# Side-chain preferences of a minibinder against a Maricaulis GNAT acetyltransferase

The target is a GNAT family acetyltransferase from Maricaulis, possibly a single domain of the full protein.

Target sequence: MAPTAIHLRKHIDPAEHYEPCWPQGVRPTRFDPHHHARAARALLNIAYTPGGGDVIAFQDWWPALTADPEYRPDLCFIALDAATGEPAGFAQCWSLGFVKDIAVTARWRGRGLGRALMLQVFATFQARGIYEIDLKVAADNPSGAARFYAGLGMVEPG

Starting sequence of the 72-residue minibinder: SRLREIKEKLQALLKSGDLSEEAREEKDRLRKEVKEILRAGGYSEEEAALVKAIIEILDAIHVQEEAEEAAQ

Modelled complex:
């Protein structure tokens, strides 16, 4: 039986500024499916092993993702470790305003990278005229994800 | 189906070029409804085609909106 998920929503004020503050040593990078997709899935699988998301083989994930009508490569957000070139954080969103996956490697947790990714997501949807951004988070997520999203102004919709 | 109705309404908005506040609010309402339909469950191959068409229409409306803003 799957764990209970909490549905959260960000209400975007069209006049609000969302300025990501990327941690030192991290480089936000344009997502390139050919160069980044396998490493992004590996990052998600490692982050989701304790729970909070799906662990899926790349060869099952990628065809399903790219066939989805809501998939857009410019709604995939990747940040690289500047010293190693390896992914530090990744987020993938559905085009109608949903954060499907977001994770940060253990090395980069607690340094503001997750917040920077989410602010980039908010800014990107705001620029597209989309002012309600949804996600689901497992109620028993061990990383304190509910507190993290509350700090970004995400609330359960009424 | 409701997805087909939504597609037709959005297509009419795109064709008219109406970028009034009322039209933008209607477009946003329809986008939210599609989003809720999709999050409620899976969809058939026919429904997937409707969703793809809806997203393309919404993208086209967004291009119109960007062009209006750039002309200010």
């Amino acid at each position: 039986m799957a764990p209970t998920a909490i549905h959260l929503r960000k209400h975007i004020d069209p006049a609000e500024h969302y300025e990501p503050c990327w941690p030192q040593g991290v480089r936000p990078t344009r997502f390139d499916p050919h160069h980044h997709a396998r490493a992004a899935r590996a990052l998600l699988n490692i982050a989701y092993t304790p729970g909070g998301g799906d662990v899926i083989a790349f060869q099952d994930w990628w065809p399903a993702l790219t066939a989805d009508p809501e998939y857009r490569p410019d709604l995939c957000f990747i940040a690289l470790d500047a010293a190693t070139g390896e992914p530090a954080g990744f987020a993938q969103c559905w085009s109608l305003g949903f954060v499907k996956d977001i994770a940060v490697t253990a090395r980069w947790r607690g340094r503001g990278l997750g917040r920077a990714l989410m602010l980039q997501v908010f800014a990107t949807f705001q620029a597209r005229g989309i002012y309600e951004i949804d996600l689901k988070v497992a109620a028993d997520n061990p990383s304190g994800a509910a507190r993290f999203y509350a700090g970004l102004g995400m609330v359960e919709p009424g | 189906s409701r997805l087909r109705e939504i597609k037709e309404k959005l297509q009419a908005l795109l064709k008219s070029g109406d970028l009034s506040e009322e039209a933008r609010e209607e477009k946003d309402r329809l986008r939210k409804e599609v989003k809720e339909i999709l999050r409620a469950g899976g969809y058939s191959e026919e429904e997937a085609a409707l969703v793809k068409a809806i997203i393309e229409i919404l993208d086209a409306i967004h291009v119109q909106e960007e062009a209006e803003e750039a002309a200010q």

The target site spans strands and adjoining loops. One loop carries Asp68, Pro69, Glu70 and Arg72; a central stretch from Trp94 to Phe98 offers nonpolar side chains and exposed backbone; and a loop containing Arg128, Gly129 and Ile130 leads into a strand bearing Glu132 and Asp134. The binder faces this surface with its second and third helices. All structures and outcomes described here are computational predictions rather than measurements.

## 1. p.Lys35Tyr/p.Tyr43Arg

Binder Lys35, in helix 2, lies against target Leu96 and Gly97, hydrogen-bonds to the backbone of Gly97 and Glu132, and forms a salt bridge with Asp134. Tyr43, in a binder loop, only grazes target Asp68 and Pro69.

Mutating both is predicted to impair binding severely, and the starting design remains the running best. The candidate cannot be placed reliably on the target. Loss of the lysine's polar network is a plausible cause, although the two mutations are not separated.

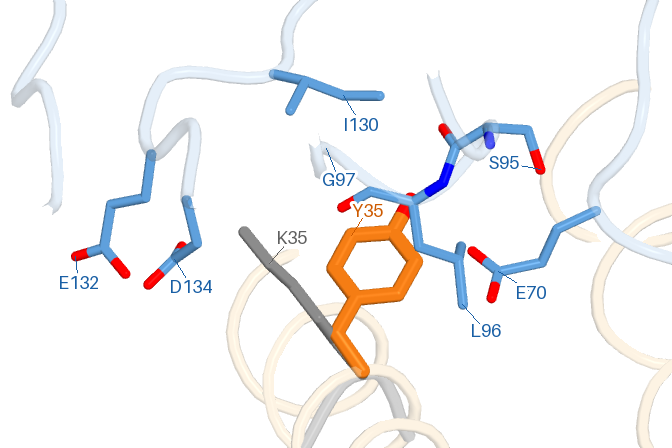
Binder p.Lys35Tyr laid onto the starting pose near target Leu96, Gly97, Glu132 and Asp134, with the old side chain gray, the new one orange and target residues blue. Dashes in these pictures mark polar contacts in a single prediction; a bond that most other predictions lack is treated as absent in the text.

## 2. p.Asp59Ser

In helix 3, binder Asp59 forms a salt bridge with target Arg72. With serine here, predicted affinity decreases sharply, and the mutation is dropped. Ser59 makes no stable target contact, presumably because a short, neutral side chain cannot replace the charge pair.

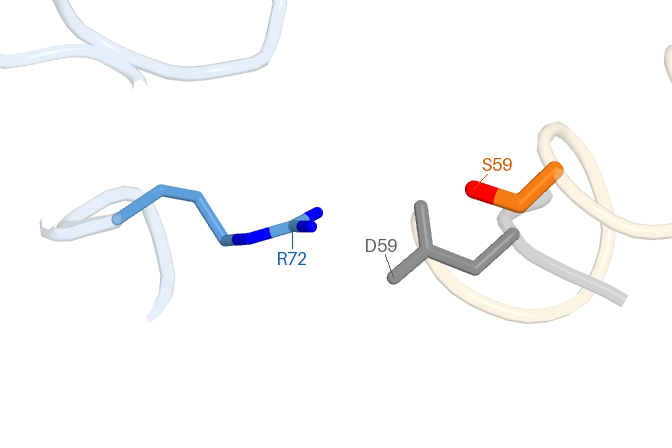
Binder p.Asp59Ser beside target Arg72.

## 3. p.His62Asp

One turn further along, binder His62 rests against target Arg128. The aspartate candidate is a much poorer predicted binder and is set aside. No dependable bound arrangement emerges, so contacts cannot explain the result. An acid might seem suited to a neighbouring arginine, but the ring's packing surface may matter more.

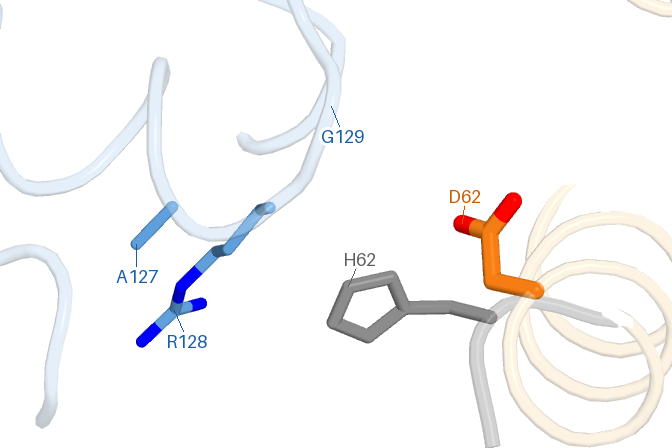
Binder p.His62Asp with target Ala127, Arg128 and Gly129.

## 4. p.Lys32Ser/p.Ala48Lys

Binder Lys32, in helix 2, packs against target Glu132 and pairs with its charge, while Ala48, in helix 3, scarcely reaches target Pro69. Together the mutations are expected to enhance affinity greatly, and this candidate becomes the running best.

Ser32 hydrogen-bonds to Glu132 and Lys48 lies against Pro69, although binder Lys35 loses its packing on target Asp134. A compact hydrogen bond may suit Glu132, and the lysine's methylene groups may cover the proline ring, but this comparison cannot apportion the gain.

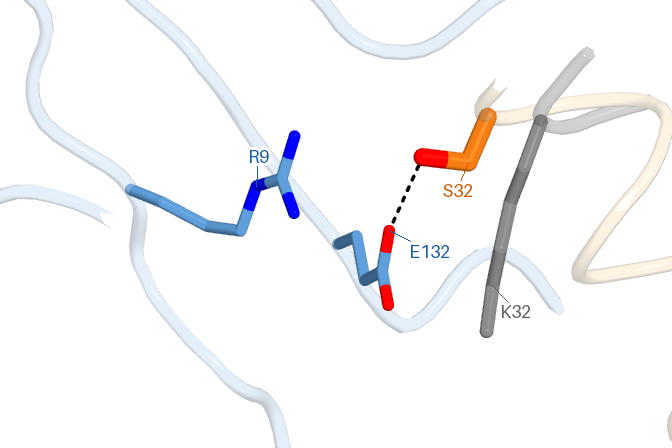
Binder p.Lys32Ser with target Arg9 and Glu132.

## 5. p.Leu38Ala

In the running best, Leu38 of helix 2 makes only glancing contact with target Glu70 and Leu96. Alanine is predicted to improve binding and is carried forward. Ala38 still brushes Glu70, while binder Lys35 regains its packing on target Asp134 and binder Arg39 gains a salt bridge with target Asp68. Removing bulk probably lets these longer neighbours settle.

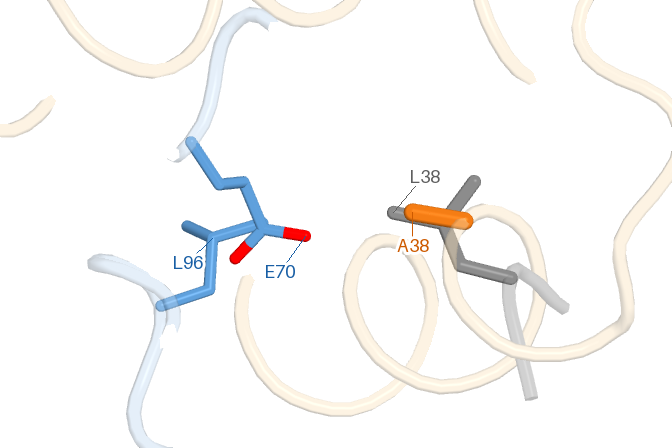
Binder p.Leu38Ala with target Glu70 and Leu96.

## 6. p.Lys35Trp

Binder Lys35 still bonds to the target backbone at Gly97 and Glu132 and pairs with Asp134. Tryptophan is expected to reduce affinity greatly and is not kept. The indole contacts target His7, Phe98 and Asp134 but makes none of those polar bonds, and binder Arg39 loses contact with Phe98. New hydrogen bonds from binder Arg31 and Tyr43 apparently do not compensate.

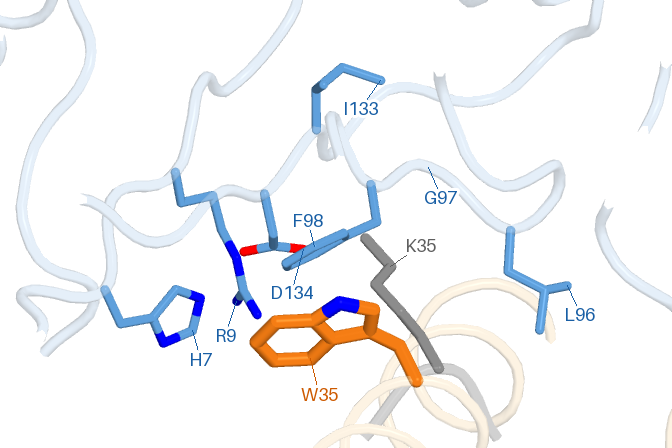
Binder p.Lys35Trp among target His7, Gly97, Phe98 and Asp134.

## 7. p.Ser32Tyr/p.Lys35Gln

This candidate replaces both the serine bonded to target Glu132 and the lysine linking Asp134 with the target backbone. Predicted affinity is essentially unchanged, so the running best stands.

Tyr32 lies against target His7, Arg9 and Asp134 and hydrogen-bonds to Arg9. Gln35 hydrogen-bonds to Asp134 and the backbone of target Gly97 and Phe98, and binder Arg31 gains a salt bridge with Glu132. Backbone bonding may therefore matter more than charge at position 35, though the tyrosine could be offsetting a loss.

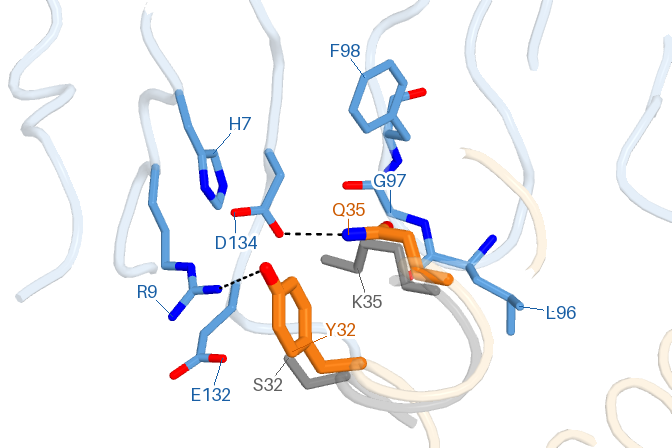
Binder p.Ser32Tyr/p.Lys35Gln with target His7, Arg9, Gly97, Phe98 and Asp134.

## 8. p.Lys52Leu

Binder Lys52, in helix 3, lies just within reach of target Pro69. The leucine candidate is a poorer predicted binder and is discarded. Leu52 packs more fully against the proline, so the contacts do not explain the decline. Losing a positive charge near the acidic target loop may contribute.

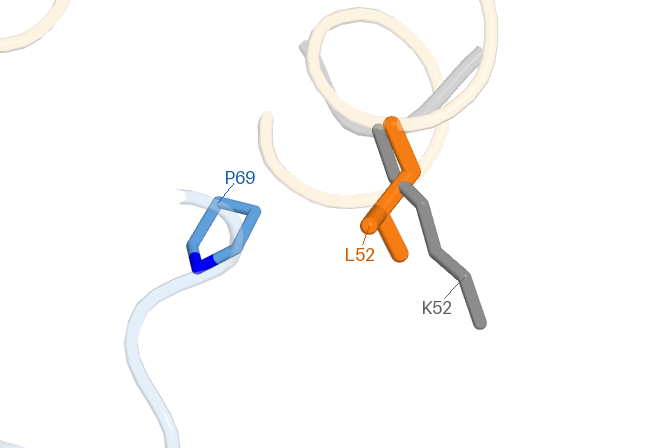
Binder p.Lys52Leu beside target Pro69.

## 9. p.Arg31Ala

Binder Arg31, in helix 2, lies across target Leu96 and Ile130. Truncating it is predicted to impair binding markedly, and the arginine stays. Ala31 has no persistent contact; binder Ser32 also loses its bond to target Glu132, and Lys35 its packing on target Gly97. The long side chain seems both to cover a nonpolar patch and to steady its neighbours.

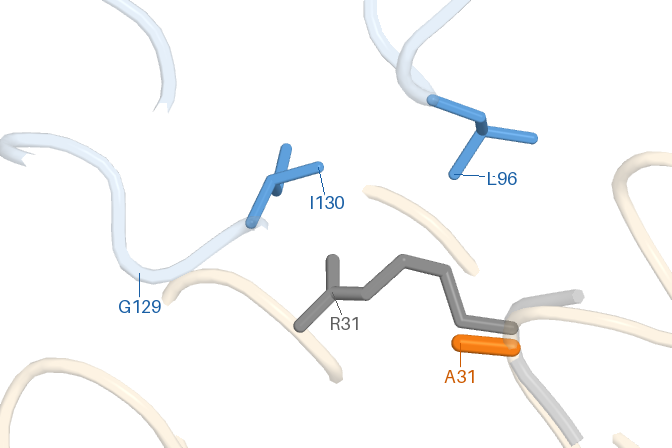
Binder p.Arg31Ala with target Leu96, Gly129 and Ile130.

## 10. p.Arg31Lys/p.Arg39Lys

While binder Arg31 covers target Leu96 and Ile130, Arg39, two turns along helix 2, forms salt bridges with target Asp68 and Glu70 and rests on Trp94 and Phe98. With lysine at both positions, predicted affinity decreases steeply, and neither mutation is retained.

Lys31 trades its packing for a hydrogen bond to the backbone of target Gly129, and Lys39 keeps only Phe98. Positive charge alone appears insufficient at one or both positions, where arginine offers greater reach and a broad guanidinium group.

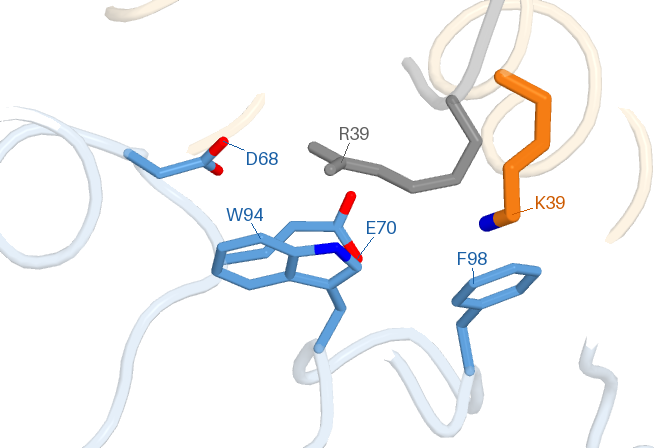
Binder p.Arg39Lys with target Asp68, Glu70, Trp94 and Phe98.

## 11. p.Lys52Leu/p.Ile55Leu

In helix 3, binder Lys52 skims target Pro69, and Ile55 sits against target Glu70 and Leu96. The double mutant is a far poorer predicted binder and is not adopted.

Leu52 contacts Pro69 and Leu55 keeps the isoleucine's partners, but binder Arg39 loses both salt bridges and its Trp94 contact, approaching target His7 and the like-charged Arg9. The decline exceeds that of p.Lys52Leu alone, suggesting that side-chain shape at position 55 influences how the helices sit.

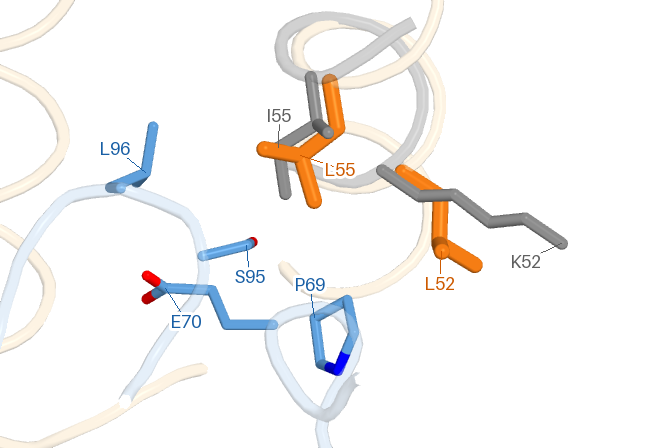
Binder p.Lys52Leu/p.Ile55Leu with target Pro69, Glu70, Ser95 and Leu96.

## 12. p.Arg39Val

Binder Arg39 connects the target's acidic Asp68 and Glu70 with its aromatic Trp94 and Phe98. Valine is expected to reduce affinity, leaving the running best in place. Val39 touches target Phe98 and Lys136 but cannot form salt bridges, which probably accounts for the cost. Binder Tyr43 now engages Glu70, perhaps cushioning the loss.

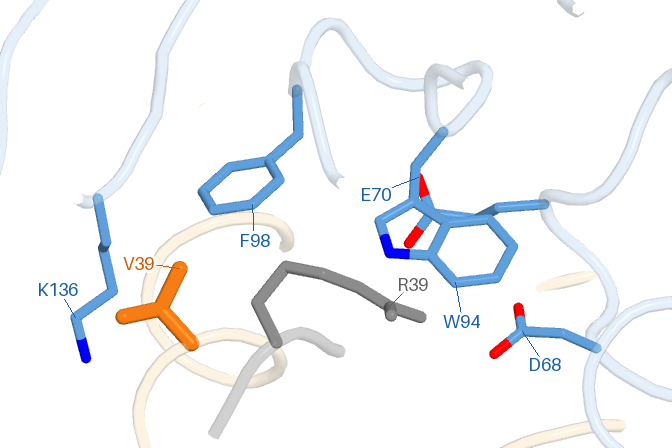
Binder p.Arg39Val with target Asp68, Glu70, Trp94, Phe98 and Lys136.

## 13. p.Asp28Lys/p.Lys52Leu

Binder Asp28, in helix 2, has no lasting target contact, and Lys52 only a marginal one with target Pro69. The combination is predicted to impair binding strongly and is dropped. Lys28 reaches target Glu132 and Leu52 meets Pro69, while binder Ser32 loses its hydrogen bond. Competition for Glu132 may add to the penalty already seen with Leu52.

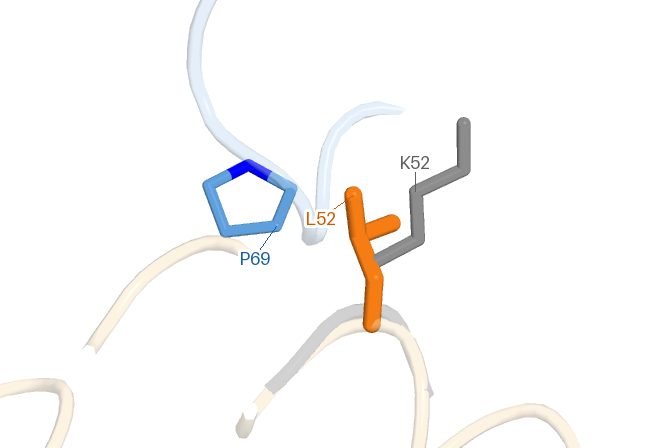
Binder p.Lys52Leu in the double mutant, beside target Pro69.

## 14. p.Val34Ala/p.His62Phe

Binder Val34, in helix 2, contacts target Leu96, while His62 leans on target Arg128 and hydrogen-bonds to its backbone. Predicted affinity increases, making this candidate the running best.

Phe62 gives up the hydrogen bond but covers target Arg128 and Gly129, and Ala34 hardly reaches Leu96. Binder Tyr43 gains a hydrogen bond to target Asp68, and Lys35 a salt bridge with target Glu132, despite nearing the positive Arg9. Broader ring packing, reduced bulk on helix 2, or both could be responsible.

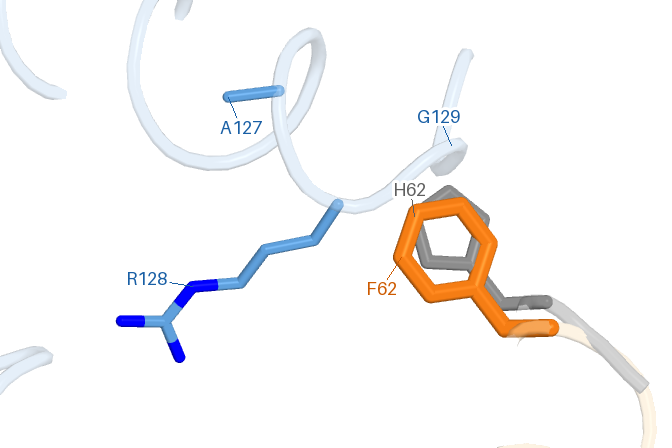
Binder p.His62Phe with target Ala127, Arg128 and Gly129.

## 15. p.Asp59Lys/p.Gln64Ala

Binder Asp59 now only grazes target Arg72, and Gln64, also in helix 3, has no consistent target partner. These mutations are expected to reduce affinity substantially and are not kept.

Lys59 places a positive charge near Arg72, Ala64 remains out of contact, and the newly gained bonds of binder Lys35 and Tyr43 disappear. Repulsion is a likely cause, consistent with the preference for an acid suggested by p.Asp59Ser, though an effect of Ala64 is not excluded.

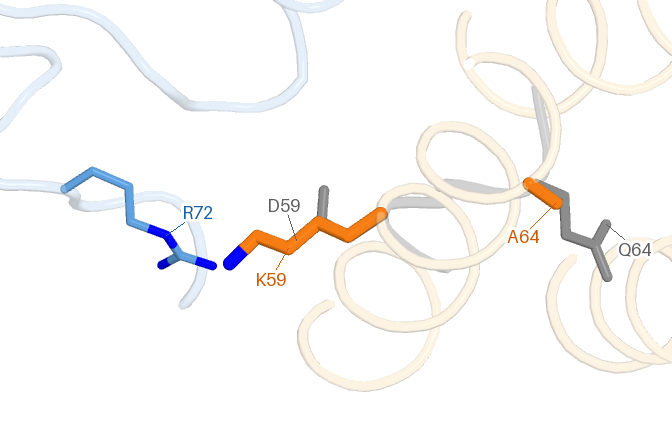
Binder p.Asp59Lys/p.Gln64Ala with target Arg72.

## 16. p.Lys48Ala

Binder Lys48, which lies against target Pro69, returns to its starting identity. Predicted binding is about the same, and the running best is retained. Ala48 also packs against the proline, so the long side chain seems dispensable. This hints that Ser32 supplies most of the gain in candidate 4, although the backgrounds differ.

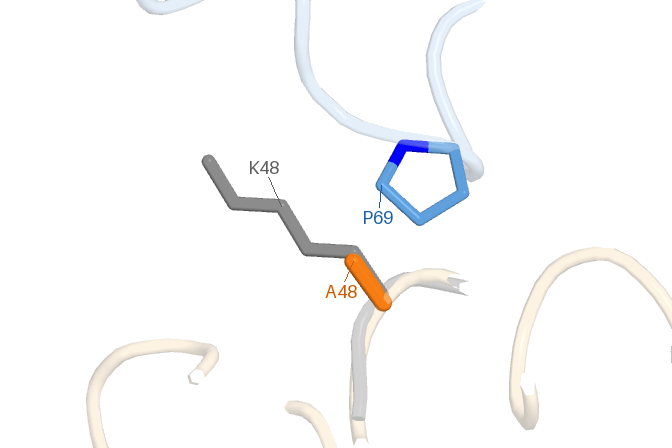
Binder p.Lys48Ala beside target Pro69.

## The best design and what the target favors

Candidate 14 is the best overall and a far better predicted binder than the start. It carries p.Lys32Ser/p.Val34Ala/p.Leu38Ala/p.Ala48Lys/p.His62Phe, and its interface is modelled with confidence.

Final sequence: SRLREIKEKLQALLKSGDLSEEAREEKDRLRSEAKEIARAGGYSEEEKALVKAIIEILDAIFVQEEAEEAAQ

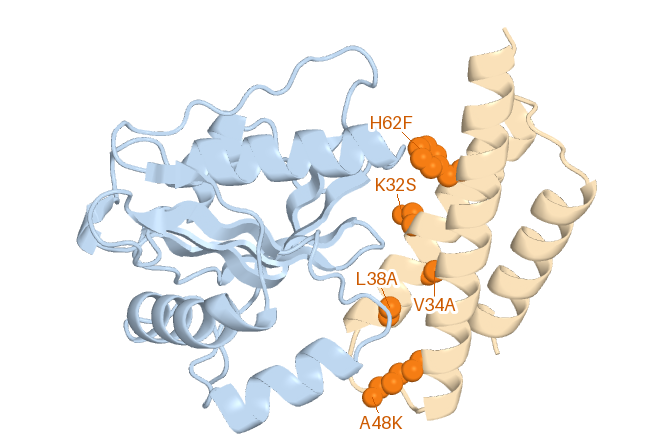
The final complex, with the target pale blue, the binder pale orange and side chains that differ from the start as orange spheres.

On binder helix 2, the predictions favor long side chains at three positions: Arg31 over target Ile130, Lys35 bonded to the target backbone and Asp134, and Arg39 between the acidic loop and the aromatic pair. Glutamine is tolerated at 35 when accompanied by Tyr32. Around these anchors, the favored design has small residues: serine at 32, alanine at 38 and, tested only alongside Phe62, alanine at 34.

On helix 3, the predictions favor isoleucine at 55 against target Leu96, an acid at 59 facing Arg72, and a ring at 62 against Arg128; position 48 accepts lysine or alanine. They disfavor aromatics at 35, shortening the two arginines, leucine at 52 (especially with Leu55 or Lys28), removing the negative charge at 59, and aspartate at 62.